# Nanobody design against a PAS domain protein

The target is a PAS domain-containing protein from Parvibaculaceae.

Target sequence: MLQKKQETLGYSSGPVDAPSHASNQALLEYWENGRSAGAPLMRADFDPLHLPKLLPGIFLTEPAGEDFRFRLVGSHVEDRMQRKLTGKTLSEVFGPELGRETAQIYRGVAGGCTPLTLRGHYVGDNLEHIDFEVLHLAIQFEDGQRGVIGGQFAFD

Starting nanobody, numbered sequentially like the target: QVQLQESGGGLVQPGGSLRLSCAASGRTISDDAVSWFRQAPGKEREFVAVARWEGQPSFYADSVQGRFTVSRDDAKNTVYLQMNSLKPEDTAVYYCAILQFPLGFPPLAYWGQGTQVTVSA

The two are predicted to dock like this:
Amino acid sequence: MLQKKQETLGYSSGPVDAPSHASNQALLEYWENGRSAGAPLMRADFDPLHLPKLLPGIFLTEPAGEDFRFRLVGSHVEDRMQRKLTGKTLSEVFGPELGRETAQIYRGVAGGCTPLTLRGHYVGDNLEHIDFEVLHLAIQFEDGQRGVIGGQFAFD
Amino acid sequence: QVQLQESGGGLVQPGGSLRLSCAASGRTISDDAVSWFRQAPGKEREFVAVARWEGQPSFYADSVQGRFTVSRDDAKNTVYLQMNSLKPEDTAVYYCAILQFPLGFPPLAYWGQGTQVTVSA
Repeated sequence: MLQKKQETLGYSSGPVDAPSHASNQALLEYWENGRSAGAPLMRADFDPLHLPKLLPGIFLTEPAGEDFRFRLVGSHVEDRMQRKLTGKTLSEVFGPELGRETAQIYRGVAGGCTPLTLRGHYVGDNLEHIDFEVLHLAIQFEDGQRGVIGGQFAFD
Repeated sequence: QVQLQESGGGLVQPGGSLRLSCAASGRTISDDAVSWFRQAPGKEREFVAVARWEGQPSFYADSVQGRFTVSRDDAKNTVYLQMNSLKPEDTAVYYCAILQFPLGFPPLAYWGQGTQVTVSA
């Protein structure tokens, strides 16, 4: 009895100095204009209605102990993930190992005011080549805890 | 360890019906999209249908639209493919899969072993 498992279809990603996707550039500019020097944007100052064209690619997480929990997830993010994300932690979505690694990256972003931009490539099941970019930004809640707000967009 | 197991295949006459099951273990799939694919001898694997989580529409290949229906029973961690009005061209091995392409994270793919469906007079 053979069980066929298709693990990966050619995937790479890595950090870049700044976003080049127009939607992430707009998100970064919004974040910079709305924050105070030395602090990230406050969650209370984030208004998704000011970014309607970006909202489908936006995601927002809050801290959940050493993990993070998705609270706002744009429809394109869930569509690409092929999974409901809202209300789930990174560990629930990605499993214990990748979730822990992702949470460590998110804690690094949340602990400062330095954006993290990842750019990468993969080949989908229909052999389509997807170039993508994910921007990660710190966001601060009223209780002083920090999460991550980000933009996930594919290049046309 | 995530595993998908298809069942419910068999031999059926044209115009008949079958219901396939895709049972998952090692992962709660209530929030996952679960897709059905099929592969006929000498042909490439092709998309059949996708069952999405509660409140989201399902999608079907044109060749099965109106004849096949997906559903889910989250309490049993299982997705179904109801196949009606079967035709000889539906003869194939049917697979269920969880395929996730999150941008910024490695792709994830889990496939079942497949179940044979044969439609012949």

All structures and binding changes here are a model's predictions, not measurements.

## CDR3 and neighbouring CDR1

Does Leu103Ile strengthen the nanobody's binding? No, predicted binding gets weaker. In the starting design, our first incumbent, this CDR3 leucine rests against the target's strand residue Gln152. With isoleucine, the model cannot place the binder reliably. Branching next to the backbone may fit this spot poorly.

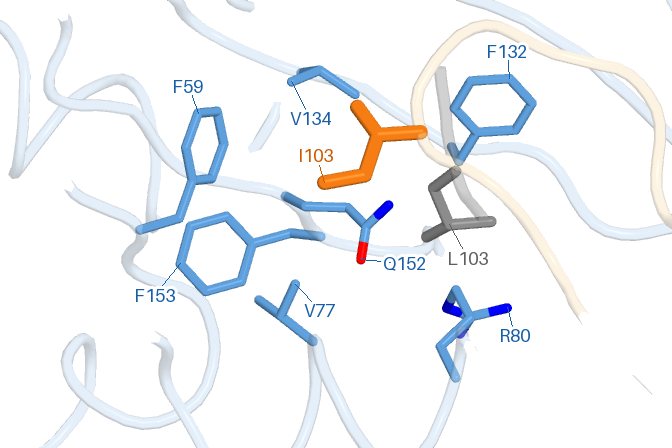
Leu103Ile near target Arg80, Val134 and Gln152, with the old side chain gray, the new one orange and target residues blue. These views use one predicted model apiece and draw its polar contacts as dashes; some don't hold up in repeat predictions, and the text doesn't count them.

Is Leu99Phe/Leu108Ile likely to make the binder stickier? No, likely less sticky. In CDR3, Leu99 only grazes target Gln82 and Asp125, and Leu108 has no lasting contact. This candidate's pose is uncertain, and the loss of such sparse contacts hardly explains why.

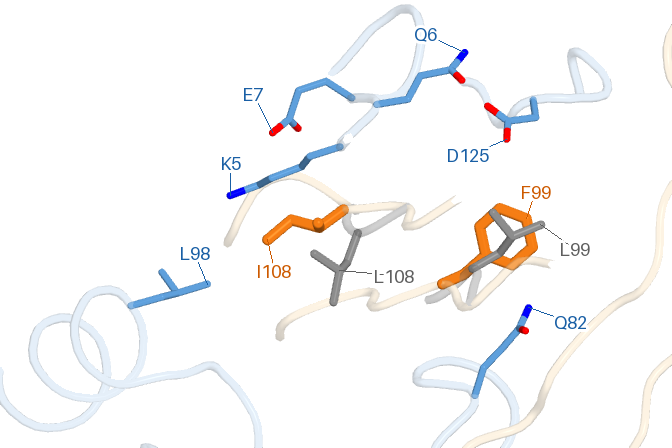
Leu99Phe/Leu108Ile near target Gln82, Leu98 and Asp125.

Would you expect Leu103Ala/Pro107Asn to make a better or a worse binder? A much worse one, by prediction. These CDR3 swaps shorten the side chain touching target Gln152 and remove a proline lying against target Tyr11 and Tyr122. No reliable pose emerges. Lost nonpolar surface and a looser loop could both contribute.

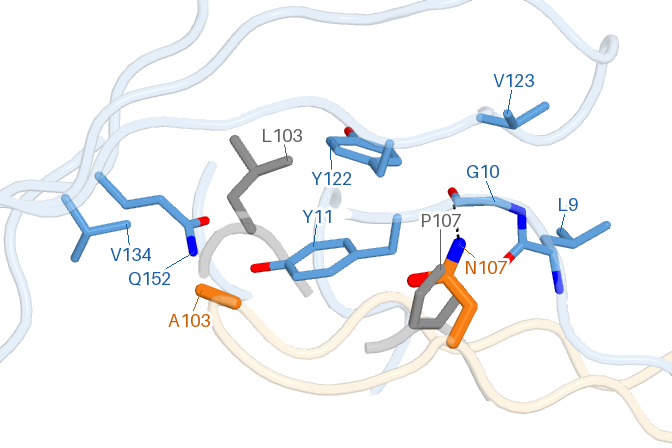
Leu103Ala/Pro107Asn near target Tyr11, Tyr122 and Gln152.

Verdict on Asp32Gln/Leu99Phe? Predicted to be strongly detrimental. Asp32 in CDR1 forms a salt bridge with target Arg83, which neutral glutamine cannot reproduce, and the pose becomes uncertain. The lost charge is a plausible cause, but the bulkier CDR3 residue at 99 has now appeared in two weaker candidates.

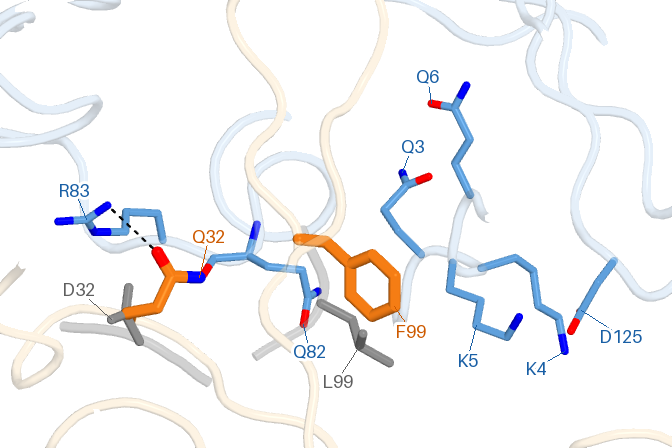
Asp32Gln/Leu99Phe near target Gln82, Arg83 and Asp125.

## The CDR3 tip and the target's strands

Does Leu103Phe/Gly104Leu strengthen binding? Yes, predicted binding strengthens, and this candidate becomes the incumbent. The pose shifts, and Phe103 reaches beyond target Gln152 to Arg80, Tyr122, Phe132 and Val134, adding a backbone hydrogen bond to Tyr11. Leu104 keeps glycine's backbone bond to that same tyrosine. Fuller packing on this largely nonpolar patch may help, as may a stiffer loop, but neither swap is tested alone.

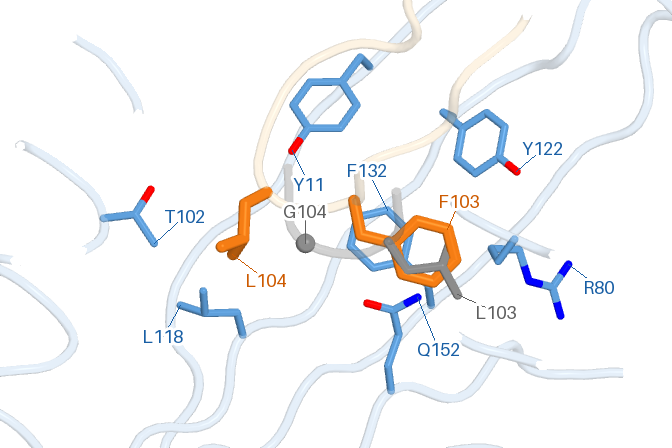
Leu103Phe/Gly104Leu near target Tyr11, Arg80, Tyr122 and Phe132.

Is Phe103Leu/Pro106Trp likely to make the binder stickier? No, likely less sticky. The pose moves: residue 103 loses its bond to target Tyr11 and meets Phe59, Phe70 and Val77, keeping only Gln152 of its old partners. Pro106 lay against Tyr11, whereas tryptophan touches target Leu2 and Leu98. The binder's Phe105 also lets go of Tyr11, Phe94 and Leu98. New contacts apparently cannot make up for the disturbed grip around Tyr11.

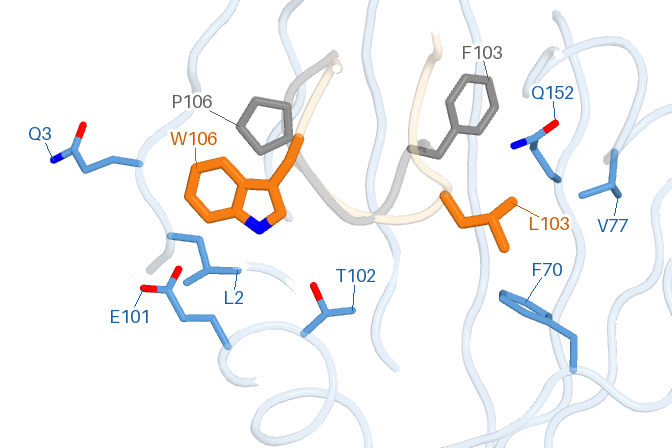
Phe103Leu/Pro106Trp near target Leu2, Phe70, Val77 and Gln152, with the old binder laid onto the new pose.

Is Leu104Asn expected to give a better or a worse binder? Neither; predicted binding stays comparable, and the incumbent stands. Both residues bond to target Tyr11 through the backbone, which probably explains why a polar side chain can replace a greasy one here.

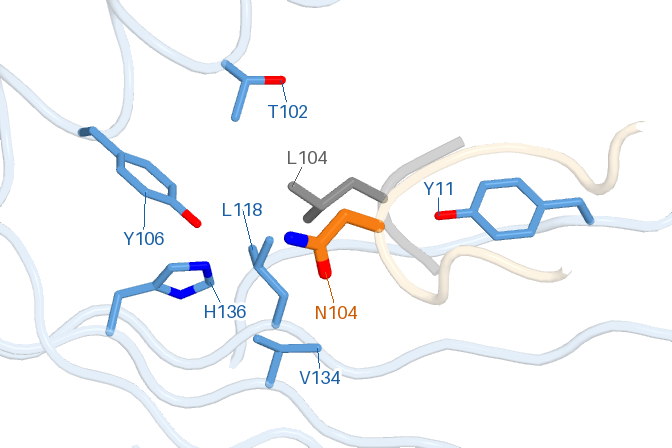
Leu104Asn near target Tyr11, Thr102 and Leu118.

## CDR1 and the sides of CDR3

Verdict on Arg27Asp/Asp31Tyr? Strongly detrimental in the model. In CDR1, Arg27 sits near the like charge of target Arg83, so an acid there looks reasonable. But Asp31 makes a salt bridge with target Lys88 and a backbone hydrogen bond with Lys84, packing against both. The candidate has no dependable pose. Losing that acid may outweigh any relief of repulsion, though the two effects cannot be separated.

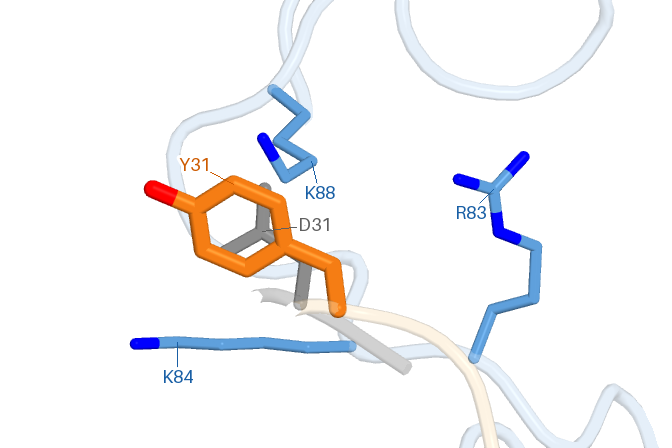
Asp31Tyr near target Arg83, Lys84 and Lys88.

Does Gln100Ile/Pro106Asp strengthen binding? No, predicted binding weakens. Gln100 in CDR3 packs against target Met81 and Arg83 and hydrogen-bonds to the backbone of Gln82, while isoleucine touches only Phe94. Asp106 merely brushes target Tyr11, where proline sat snugly. The pose shifts, and the binder's Leu104 loses its bond to Tyr11. As before, replacing Pro106 accompanies a disturbed loop, though again with a second swap present.

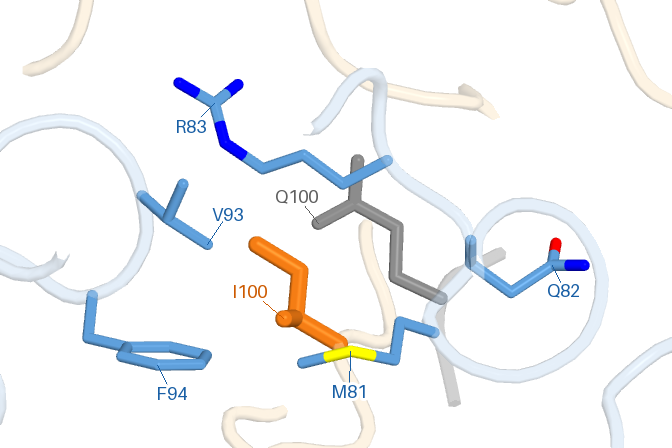
Gln100Ile near target Met81, Gln82, Arg83 and Phe94.

Is Leu108Met likely to make the binder stickier? No, likely unchanged, so the swap is not kept. This CDR3 leucine has no steady partner, and methionine only skims target Leu98. The binder's Leu99 settles against target Asp125, with no evident benefit.

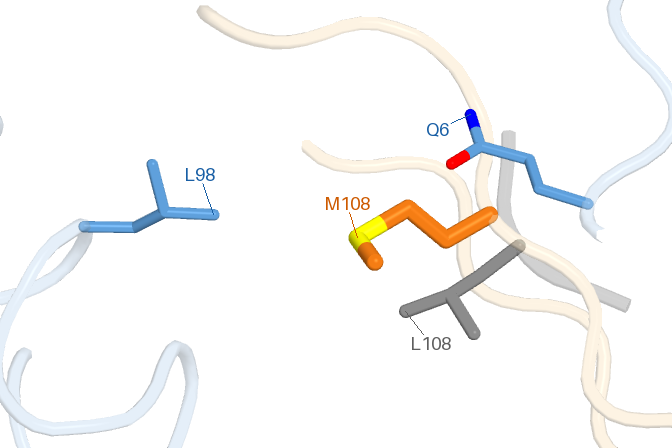
Leu108Met near target Gln6 and Leu98.

Would Asp32Met/Ala109Ile make a better or a worse binder? A worse one, the model predicts. Met32 still touches target Arg83 but cannot form the salt bridge. In CDR3, residue 109 trades a glancing contact with target Asp125 for equally faint ones near the target's N-terminus. The pose shifts, and the binder's Asp31 stops packing on Lys84. Nonpolar contact seems a poor substitute for charge pairing, although Ile109 may share the blame.

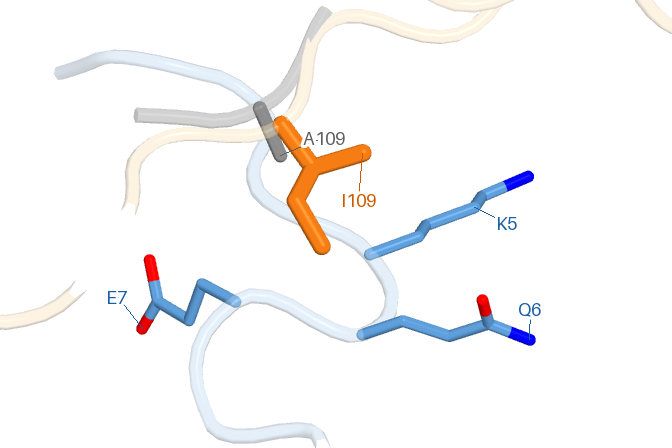
Ala109Ile near target Lys5, Gln6 and Glu7, with the old binder laid onto the new pose.

Verdict on Asp31Trp/Phe101Ala? Predicted to be strongly detrimental. The swaps remove the CDR1 acid paired with target Lys88 and the CDR3 ring lying against target Tyr122. The model finds no convincing placement, and either loss could be responsible.

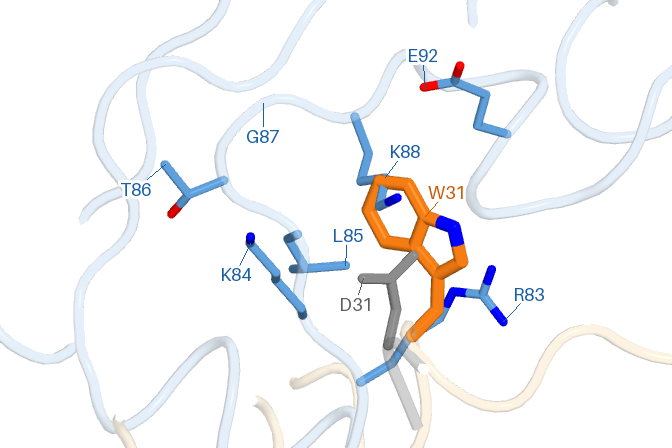
Asp31Trp near target Arg83, Lys84 and Lys88, with the candidate laid onto the incumbent's pose.

## CDR3, CDR2 and the target's helices

Does Gln100Phe strengthen binding? Yes, predicted binding strengthens greatly, giving a new incumbent. Phenylalanine gives up glutamine's hydrogen bond to target Gln82, but keeps Met81 and Arg83 and reaches the helix residues Val93 and Phe94. Next door, the binder's Phe101 gains a backbone bond with Met81 and packs on Gln82. The ring seems to span a hydrophobic patch that the shorter isoleucine, in its paired candidate, only partly reached.

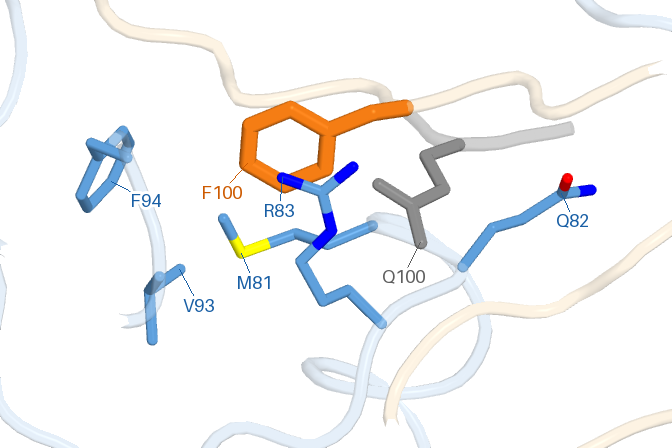
Gln100Phe near target Met81, Arg83, Val93 and Phe94.

Is Phe103Leu/Leu108Ile likely to make the binder stickier? Yes, likely stickier, and both swaps join the incumbent. Leu103 loses touch with target Met81 but keeps the Tyr11 bond and the packing on Arg80, Tyr122, Phe132 and Gln152. Ile108 grazes target Leu98, where leucine had no steady contact. The contacts do not explain the gain. Each swap appeared earlier in a weaker candidate, so context evidently matters.

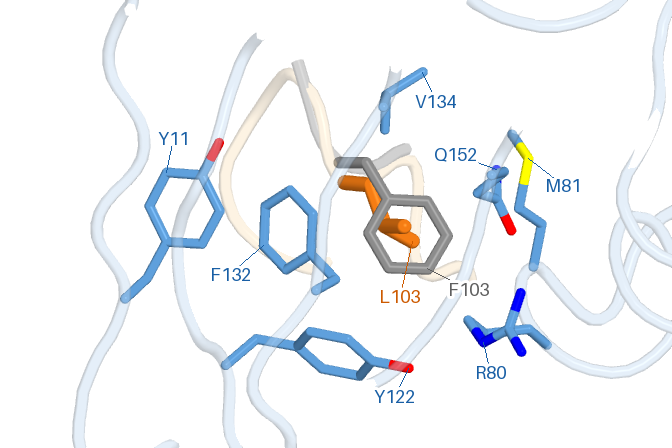
Phe103Leu near target Tyr11, Arg80, Tyr122, Phe132 and Gln152.

Should we expect Arg52Lys/Pro102Val to give a better or a worse binder? A far worse one, as modelled. Arg52 in CDR2 forms a salt bridge with target Asp79, and Pro102 in CDR3 rests on target Phe94. With both replaced, the pose is unresolved. Lysine keeps the charge but not arginine's reach or geometry, and valine lacks proline's backbone constraint. Either could matter.

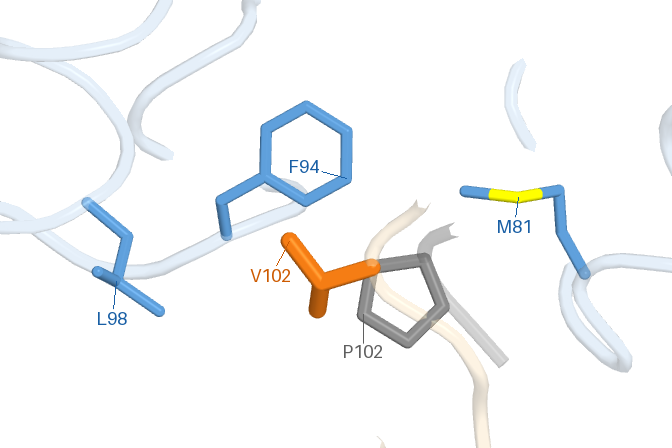
Pro102Val near target Met81, Phe94 and Leu98.

Verdict on Phe101Trp? Strongly detrimental, by prediction. Tryptophan keeps this CDR3 residue's backbone bond with target Met81 and its packing on Gln82, Tyr122, Gly124 and Asp125. The contacts therefore leave the drop unexplained, though the larger ring may fit less comfortably.

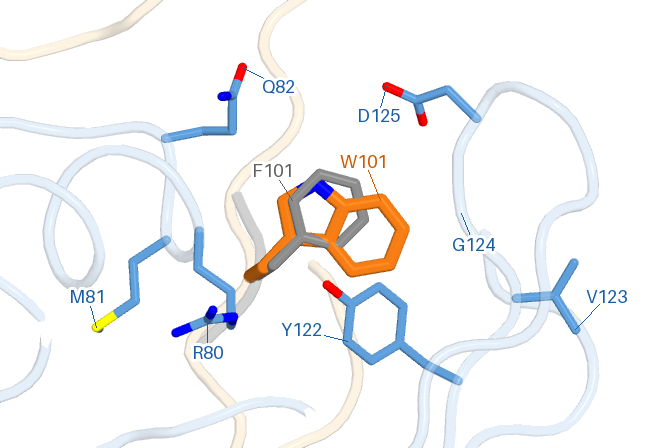
Phe101Trp near target Met81, Gln82, Tyr122, Gly124 and Asp125.

## What this target wants

The best design carries Gln100Phe/Gly104Leu/Leu108Ile, with position 103 back at leucine. Its interface is modelled with confidence, and its predicted binding is far stronger than the starting design's.

Final sequence: QVQLQESGGGLVQPGGSLRLSCAASGRTISDDAVSWFRQAPGKEREFVAVARWEGQPSFYADSVQGRFTVSRDDAKNTVYLQMNSLKPEDTAVYYCAILFFPLLFPPIAYWGQGTQVTVSA

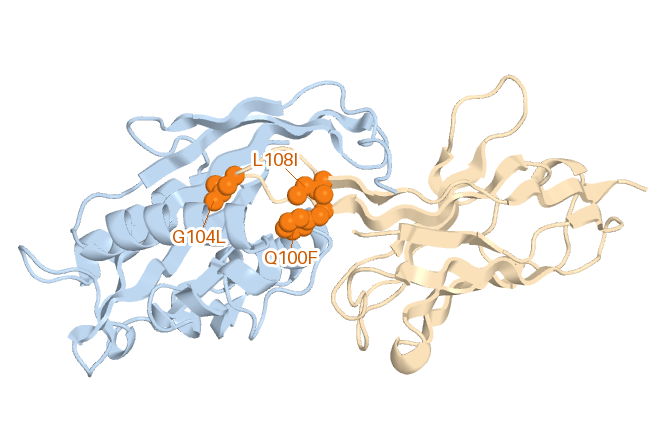
The final complex, with the target pale blue, the binder pale orange and side chains that differ from the start as orange spheres.

The predictions favor a hydrophobic CDR3 lying between the target's helices and strands. The clearest gain comes from phenylalanine at binder position 100, against target Met81, Val93 and Phe94. Position 101 favors phenylalanine over tryptophan, and 103 takes leucine or phenylalanine, depending on context. Binder residues 103 to 105 hold target Tyr11 through their backbone, with Phe105 also covering Phe94 and Leu98. Position 104 tolerates asparagine, and 108 tolerates methionine.

Beside this core, the predictions favor keeping charges paired: binder Asp31 with target Lys88, Asp32 with Arg83, and Arg52 with Asp79. They discourage removing those acids, replacing Arg52 or the prolines at 102, 106 and 107, and putting phenylalanine at 99, though all of these warnings rest on paired swaps. Isoleucine at 103 and tryptophan at 101 each weaken predicted binding on their own.